A surface built largely from loops posed the chemical problem on the bacterial arsenate reductase ArsC. Exposed backbone groups, which need hydrogen-bond partners once water is displaced, lay among nonpolar and charged side chains, next to a helix and neighbouring strands. The binder was a nanobody, a single antibody domain with three recognition loops, CDR1 to CDR3. All structures and outcomes here were predicted, and none was measured.

Target sequence: MPDPFRVLFICTANACRSQMAEALLRHMDPARFHAASAGAHPVGFIHPLAIDTMNALGVSTAGQYSKSWSVYENEPVDLVITLCDAAAAEPCPRWGGPAVTVHWPTDDPVAQPGADADRRDFALQTAHRLRDRIRRLIELDVSALPRHELTRRLDAIGLC

Starting nanobody: EVQLVESGGGVVQPGGSLRLSCAASGFTFSKAFMYWYRQAAGIERELIASISPEGYTYYVDSVKGRFTISRDNSENTMYLQMNSLRAEDTGLYYCASRTIRKRGWVVTPTEYWGQGTLVTVSS

A model of the two together, with the target as the first chain:
């Protein structure tokens, strides 16, 4: 059995987008992937929008929490996916080996204006987009693809 | 032995100010996330502010602009400055901390809680 492919989702706060992405990947294919998330400037908790949205989809966030990306410094990370422009632009920690890094731009549900119902709808739409992208990741033969081809395909997923 | 001891609660009029303190011991304070939670009567305990080991802060909308969380790592103490207090701020205020144990890729949080300090805002 090959070792699980380690995917680290990054956003600035590690409160909503990256937490939802972590929960979704862990839910959809825990046998092939180890999902984690972190932040460049973590807030230290999971935002209620993320928890409520994952609950609405029947996806557990149990055991998840907001944490600094420095926690994974020198750890073997196979794939880093940044979800916000600010985190993609910051100097990241040194990983324990050559990680593929890609950017999947994702608007922040927490920053959206409007009533609570509008924010919940936006968060759900965001979760569906993340799930579609993660499904496409799962469909890739991540252990067999050359690094440059994996990067190319993962970059293309972020354009959907 | 981990201890979190809150102080500074009391009775204040609307529009007033209070400063809460949380004295911590038994863990590496400078590496912990620190939190203030609030519990009003008949309501579940809610997070109101957090501060990272590096000093990055977060506030829920209802206190943003009125409350300021801070930490003094040399004194192992966290603070909550509460200004422009309102009746709905009445409640029991808890200090909490979270530390992390890491074994490679596995990262396990441990949470600690104080006993709370009562804040009453009444005219």
């Amino acid at each position: 059995m090959p070792d699980p492919f380690r995917v680290l989702f990054i956003c600035t706060a590690n409160a909503c987008r990256s937490q939802m992405a972590e929960a979704l990947l862990r839910h959809m294919d825990p046998a092939r992937f180890h999902a984690a998330s972190a932040g460049a400037h973590p807030v230290g908790f999971i935002h209620p929008l993320a928890i409520d949205t994952m609950n609405a989809l029947g996806v557990s966030t149990a055991g998840q929490y907001s944490k600094s990306w420095s926690v994974y410094e020198n750890e073997p990370v196979d794939l880093v996916i940044t979800l916000c422009d600010a985190a993609a632009a910051e100097p990241c920690p040194r990983w324990g080996g050559p990680a593929v890094t890609v950017h999947w731009p994702t608007d922040d549900p927490v920053a959206q204006p409007g009533a609570d119902a509008d924010r919940r709808d936006f968060a759900l739409q965001t979760a569906h987009r993340l799930r579609d992208r993660i499904r496409r990741l799962i469909e890739l033969d991540v252990s067999a693809l050359p690094r440059h081809e994996l990067t190319r395909r993962l970059d293309a997923i972020g354009l959907c | 032995e981990v201890q979190l001891v809150e102080s500074g609660g009391g009775v204040v009029q609307p529009g007033g100010s209070l400063r809460l303190s949380c004295a911590a011991s038994g863990f590496t304070f400078s590496k912990a996330f620190m939190y203030w939670y609030r519990q009003a009567a008949g309501i579940e305990r809610e997070l109101i502010a957090s501060i990272s080991p590096e000093g990055y802060t977060y506030y829920v909308d209802s206190v943003k602009g009125r409350f300021t969380i801070s930490r003094d790592n040399s004194e192992n103490t966290m603070y909550l400055q509460m200004n422009s207090l309102r009746a709905e701020d009445t409640g029991l205020y808890y200090c909490a901390s979270r530390t992390i144990r890491k074994r490679g890729w596995v990262v396990t949080p441990t949470e600690y809680w104080g006993q709370g300090t009562l804040v009453t805002v009444s005219s």

Numbering ran sequentially along each chain, without an antibody scheme. Each variant carried replacements in the template, meaning the best nanobody up to that point.

## Arg98Leu

Arg98 in CDR3 hydrogen-bonded to the backbone of target Gly44 and Ser66 and rested against Gly44 and Tyr65. With Arg98Leu, computed binding stayed about level, and the template was kept. Leucine only grazed target Gly44, so arginine's bonds may have done little more than repay the cost of shedding its water.

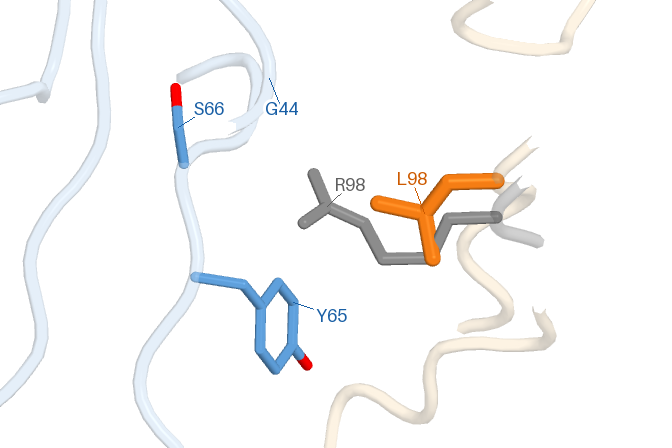
Arg98Leu, with the old side chain in gray, the new one in orange, and target Gly44, Tyr65 and Ser66 in blue. Here and below, any dashes link polar atoms that lie close in one sampled model; only those that persist from model to model count as bonds in the text.

## Thr108Ser

Thr108Ser removed a methyl group from a CDR3 residue that just brushed target Tyr65. Computed binding hardly moved, and threonine stayed. Serine made no lasting target contact, suggesting a peripheral position.

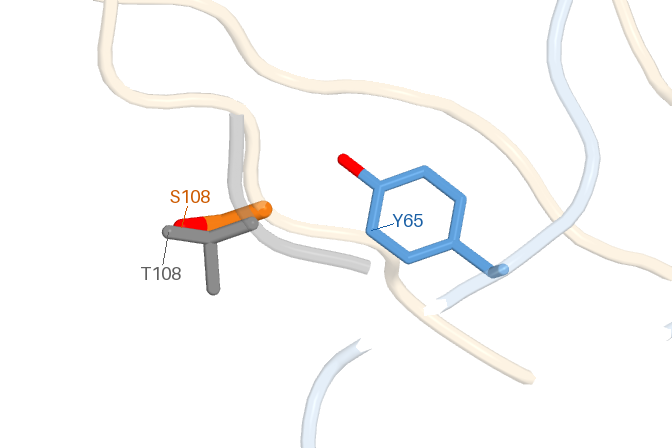
Thr108Ser beside target Tyr65.

## Trp105Gln

Trp105 in CDR3 lay against target Arg6, His34, Ala36, Tyr72 and Val77. Trp105Gln sent computed binding sharply down and was discarded. The nanobody could no longer be placed reliably on the target. A small polar amide was probably a poor substitute for a broad ring against this partly nonpolar patch.

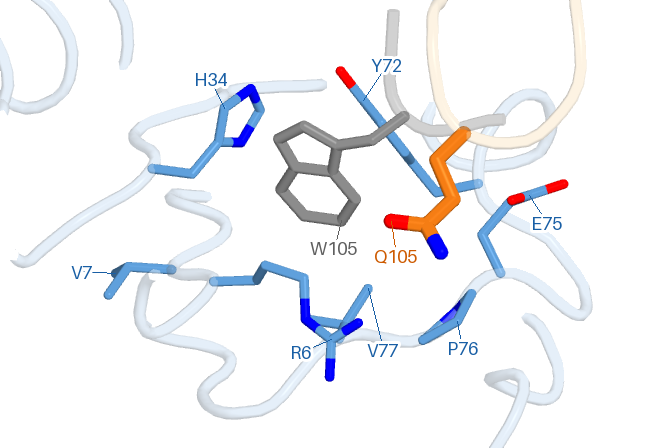
Trp105Gln with target Arg6, His34, Tyr72 and Val77.

## Tyr35Arg

Tyr35Arg changed a CDR1 residue that touched target Gly44 and hydrogen-bonded to its backbone. Computed binding went down, so tyrosine remained. Arginine kept the hydrogen bond but lost the packing, and binder Arg98 lost its own bond to Gly44. Two positive side chains near one backbone site may have interfered with each other.

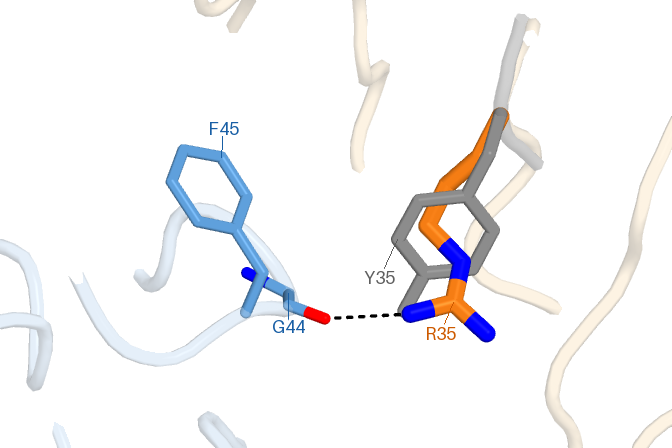
Tyr35Arg near target Gly44 and Phe45.

## Ser50Glu

Ser50 in CDR2 formed a hydrogen bond with the backbone of target Val43. After Ser50Glu, computed binding fell steeply, and the template stood. No dependable bound arrangement emerged. Glutamate was plausibly too long for the space, and unlike serine it could not donate a hydrogen bond.

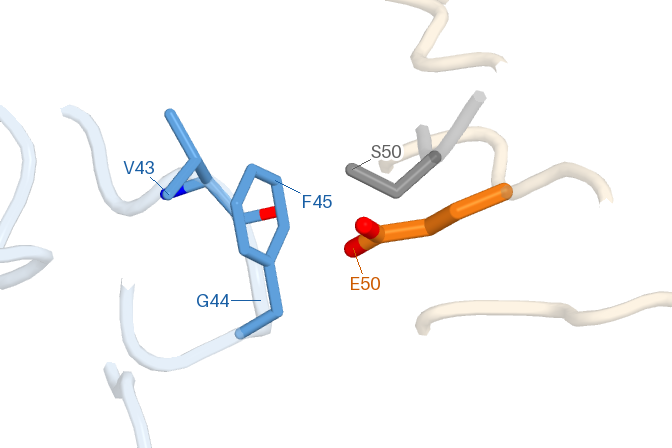
Ser50Glu with target Val43, Gly44 and Phe45.

## Tyr58Ile and Gly104Asp

This variant combined Tyr58Ile in CDR2, where the ring covered target Val43 and Phe45, with Gly104Asp in CDR3, where glycine scarcely reached target Glu75. A large drop in computed binding ruled out the pair. The modelled complex was too uncertain to interpret. Lost aromatic packing, repulsion from Glu75 or reduced loop flexibility could each have contributed.

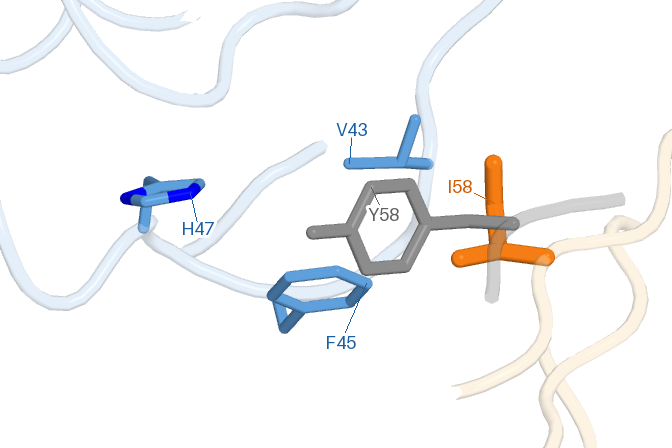
Tyr58Ile near target Val43, Phe45 and His47.

## Tyr56Asp

Tyr56 in CDR2 both leaned on target His41 and hydrogen-bonded to it. Tyr56Asp left computed binding essentially unchanged and was not adopted. Aspartate retained a hydrogen bond to His41 without the packing, suggesting that a polar partner was sufficient there.

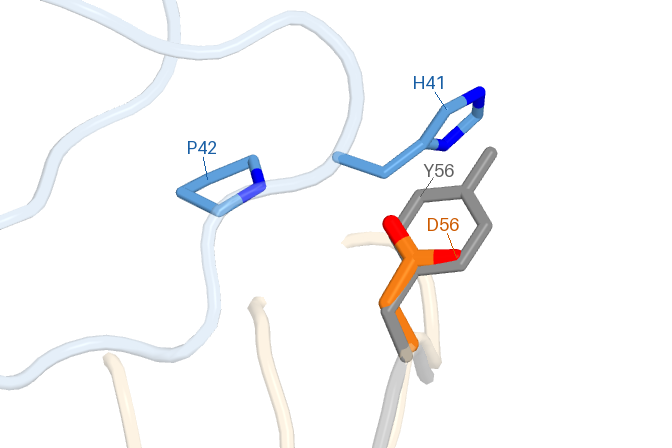
Tyr56Asp beside target His41 and Pro42.

## Trp105Leu and Val107Tyr

Trp105Leu removed the CDR3 ring lying between target His34, Tyr72 and their neighbours. Alongside it, Val107Tyr enlarged a residue that touched target Tyr65 and bonded to it through the binder backbone. Computed binding went far down, and neither replacement was kept. With no trustworthy placement, the cause stayed open: leucine may have covered too little surface, or the added tyrosine may have crowded the interface.

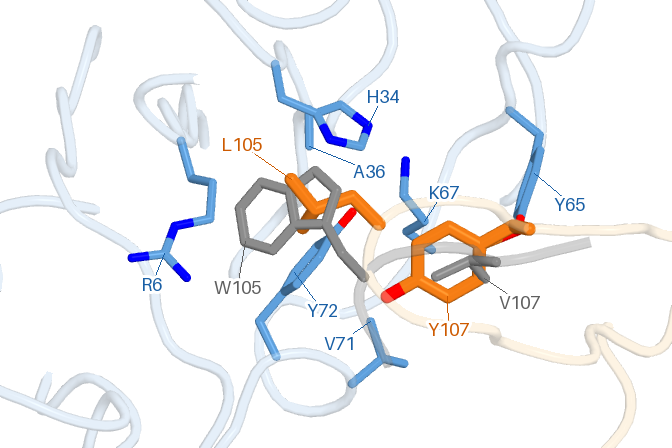
Trp105Leu and Val107Tyr with target Arg6, His34, Tyr65, Lys67 and Tyr72.

## Ser50Arg and Lys102Phe

Ser50Arg replaced the CDR2 partner of the target's Val43 backbone. Lys102Phe replaced a CDR3 lysine that lay along target Val71 and Glu75, bonding to the backbone of the former and forming a salt bridge with the latter. Together they drove computed binding steeply down and were rejected. No convincing complex was predicted. Crowding at binder position 50 would fit the glutamate result, but the missing salt bridge could also have mattered.

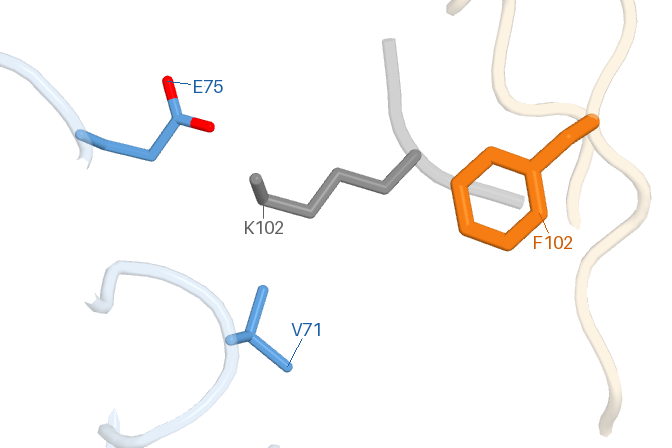
Lys102Phe near target Val71 and Glu75, with the variant laid onto the earlier design's pose.

## Phe33Met

Phe33 in CDR1 sat against target Pro42, Val43 and Gly44. With Phe33Met, computed binding went up, and this variant became the template. Methionine itself contacted only Pro42, but in CDR2, Ser52 now met target Pro42 and Glu54 hydrogen-bonded to target Ser68 and Ser70. The slimmer, flexible side chain may have let the adjacent loop settle closer, so that the benefit arose away from the replacement.

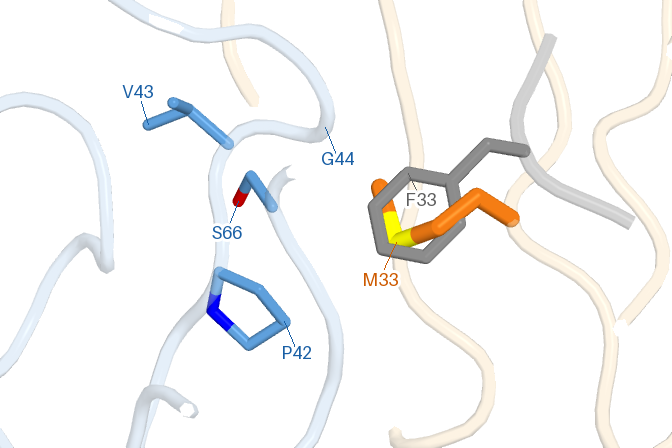
Phe33Met with target Pro42, Val43, Gly44 and Ser66.

## Ala32Ser and Trp105Phe

Ala32Ser altered a CDR1 residue with no persistent target contact, while Trp105Phe shrank the CDR3 ring resting on target Arg6, His34, Ala36, Tyr72 and Val77. Computed binding rose, and both replacements entered the template.

Phe105 kept those neighbours, added target Val7, Leu8 and Ala35, and hydrogen-bonded through its backbone to target Tyr72 and Glu75. Binder Val106 reached target His34 and binder Val107 reached target Lys67, although binder Arg98 and Lys102 gave up some contacts. The smaller ring may have seated more snugly. Ser32 still made no steady contact, but an indirect contribution could not be excluded.

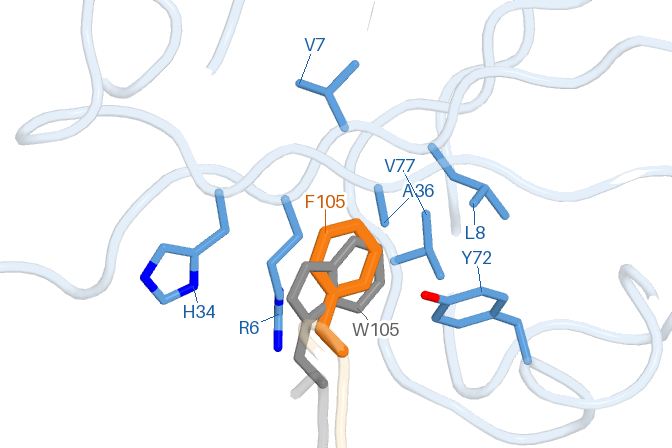
Trp105Phe among target Arg6, Val7, Leu8, His34, Ala36, Tyr72 and Val77.

## Phe105His

Phe105His put a more polar ring where CDR3 met the target's strands, Tyr72 and Val77. Computed binding plunged, so phenylalanine stayed. The binder's position became uncertain. Aromatic character alone seemed insufficient, and, as with glutamine, burying polar atoms here was probably costly.

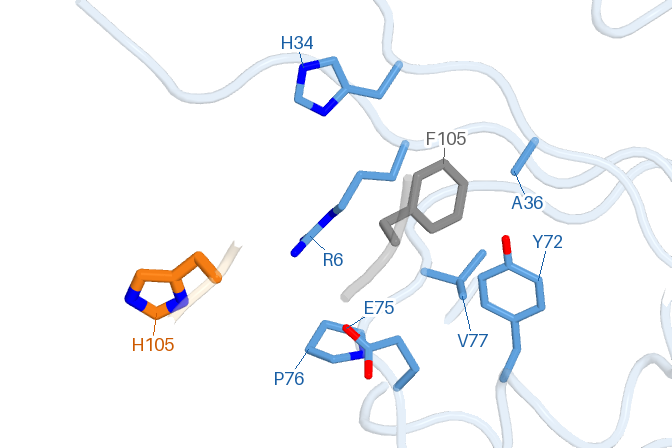
Phe105His near target Arg6, His34, Tyr72 and Val77, with the variant laid onto the earlier design's pose.

## Glu54Asp

Glu54Asp shortened the CDR2 side chain that hydrogen-bonded to target Ser68 and Ser70. Computed binding went down by a wide margin, and glutamate was retained. Aspartate held no stable contact with the target. Because the charge was unchanged, the likely problem was the reach lost with one methylene group.

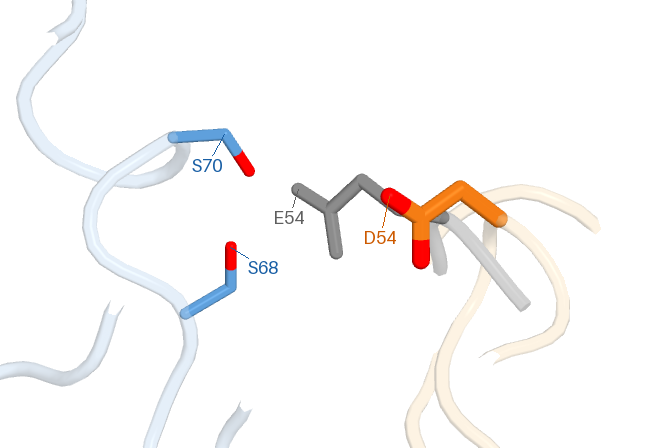
Glu54Asp with target Ser68 and Ser70.

## Phe105Pro

Phe105Pro replaced the CDR3 residue whose ring lay on the target's strands and whose backbone bonded to target Tyr72 and Glu75. The result was a severe fall in computed binding, leaving the template as it was. The nanobody shifted, with proline touching target Asp3 and bonding through its backbone to target Arg6. Binder Pro53 and Arg98 gained contacts, but binder Val107 left target Tyr65 and Lys67. Proline probably both vacated the patch and reshaped the loop.

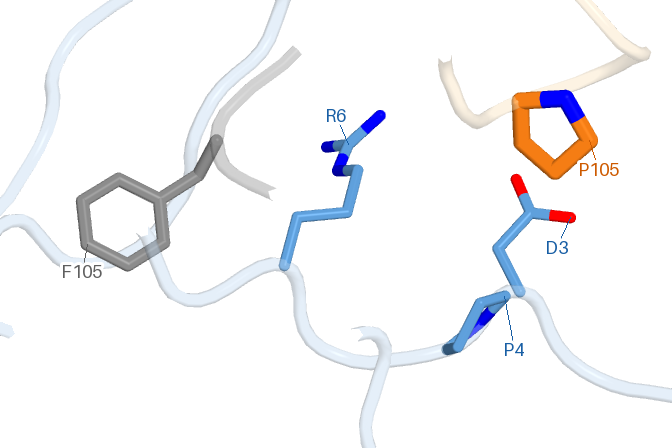
Phe105Pro near target Asp3, Pro4 and Arg6, with the old binder laid onto the new pose.

## Pro109Ala

Pro109 in CDR3 rested on target Tyr65. Pro109Ala brought computed binding up and was carried forward. Alanine still touched Tyr65, while binder Arg98, Ile100 and Lys102 gained packing against target Tyr65, Lys67 and Val71, respectively. In exchange, binder Met33, Phe105 and Val106 lost touch with target Pro42, Leu8 and His34, respectively. Releasing proline's backbone constraint may have helped CDR3 fit, though this trade of contacts did not clearly explain the gain.

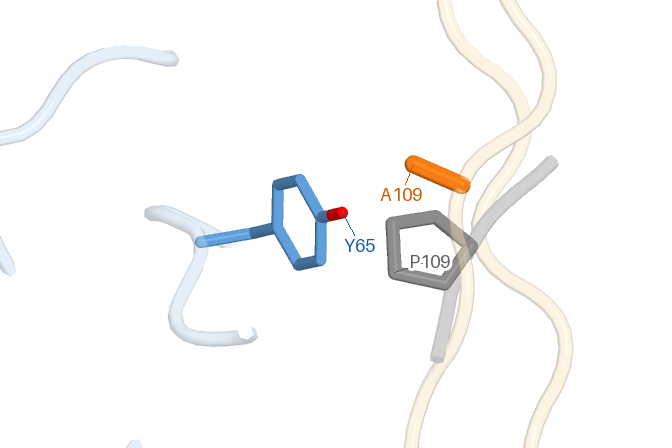
Pro109Ala beside target Tyr65.

## Met33Glu and Ser50Val

Met33Glu put a charge on the CDR1 residue now lying against target Gly44, and Ser50Val removed the CDR2 hydroxyl bonded to the target's Val43 backbone. Computed binding dropped heavily, and the pair was set aside. Glu33 made no lasting contact, and Val50 touched target Phe45 without the former hydrogen bond. Binder Ser52 and Glu54 also lost their target partners. Either replacement, or both, could have unsettled CDR2.

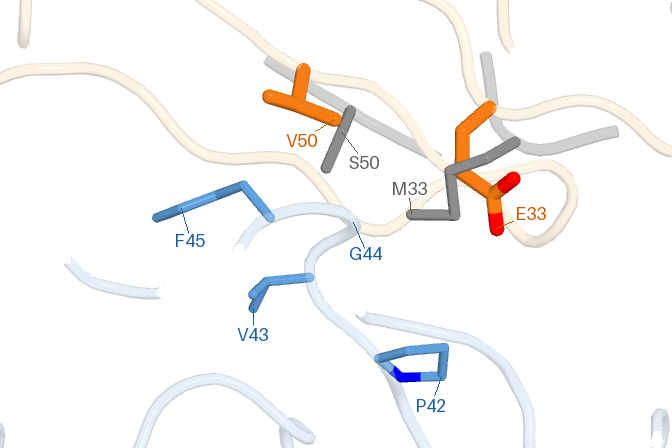
Met33Glu and Ser50Val with target Pro42, Val43, Gly44 and Phe45.

## The resulting design and the target's preferences

The best design carried Ala32Ser, Phe33Met, Trp105Phe and Pro109Ala. Its computed binding was far above that of the starting nanobody, and its interface was predicted with confidence.

Final nanobody: EVQLVESGGGVVQPGGSLRLSCAASGFTFSKSMMYWYRQAAGIERELIASISPEGYTYYVDSVKGRFTISRDNSENTMYLQMNSLRAEDTGLYYCASRTIRKRGFVVTATEYWGQGTLVTVSS

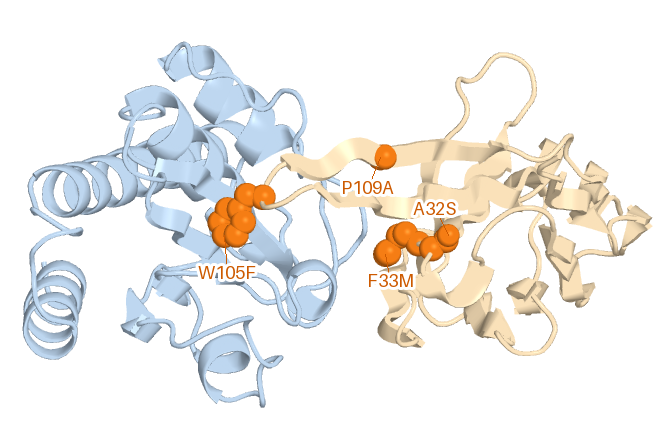
The whole final complex, with the target in pale blue, the binder in pale orange, and side chains that differ from the start as orange spheres.

The predictions favored a largely nonpolar aromatic ring at binder position 105, against the target's strands, Tyr72 and Val77. Tryptophan served, and phenylalanine, introduced together with Ser32, appeared in the best design. Along the target loop from His41 to Phe45, they favored binder Tyr35 and a small hydroxyl at position 50 as backbone partners, with flexible methionine at 33. Binder position 54 appeared to need glutamate's length to reach target Ser68 and Ser70, and alanine was preferred to proline at 109.

Binder Tyr58, Lys102 and Val107 also supplied contacts, but were never replaced alone, so their individual importance remained unsettled. Positions 56, 98 and 108 tolerated the replacements tried. The predictions argued against polar side chains or proline at 105, arginine at 35, a shorter acid at 54, and long charged side chains at 50.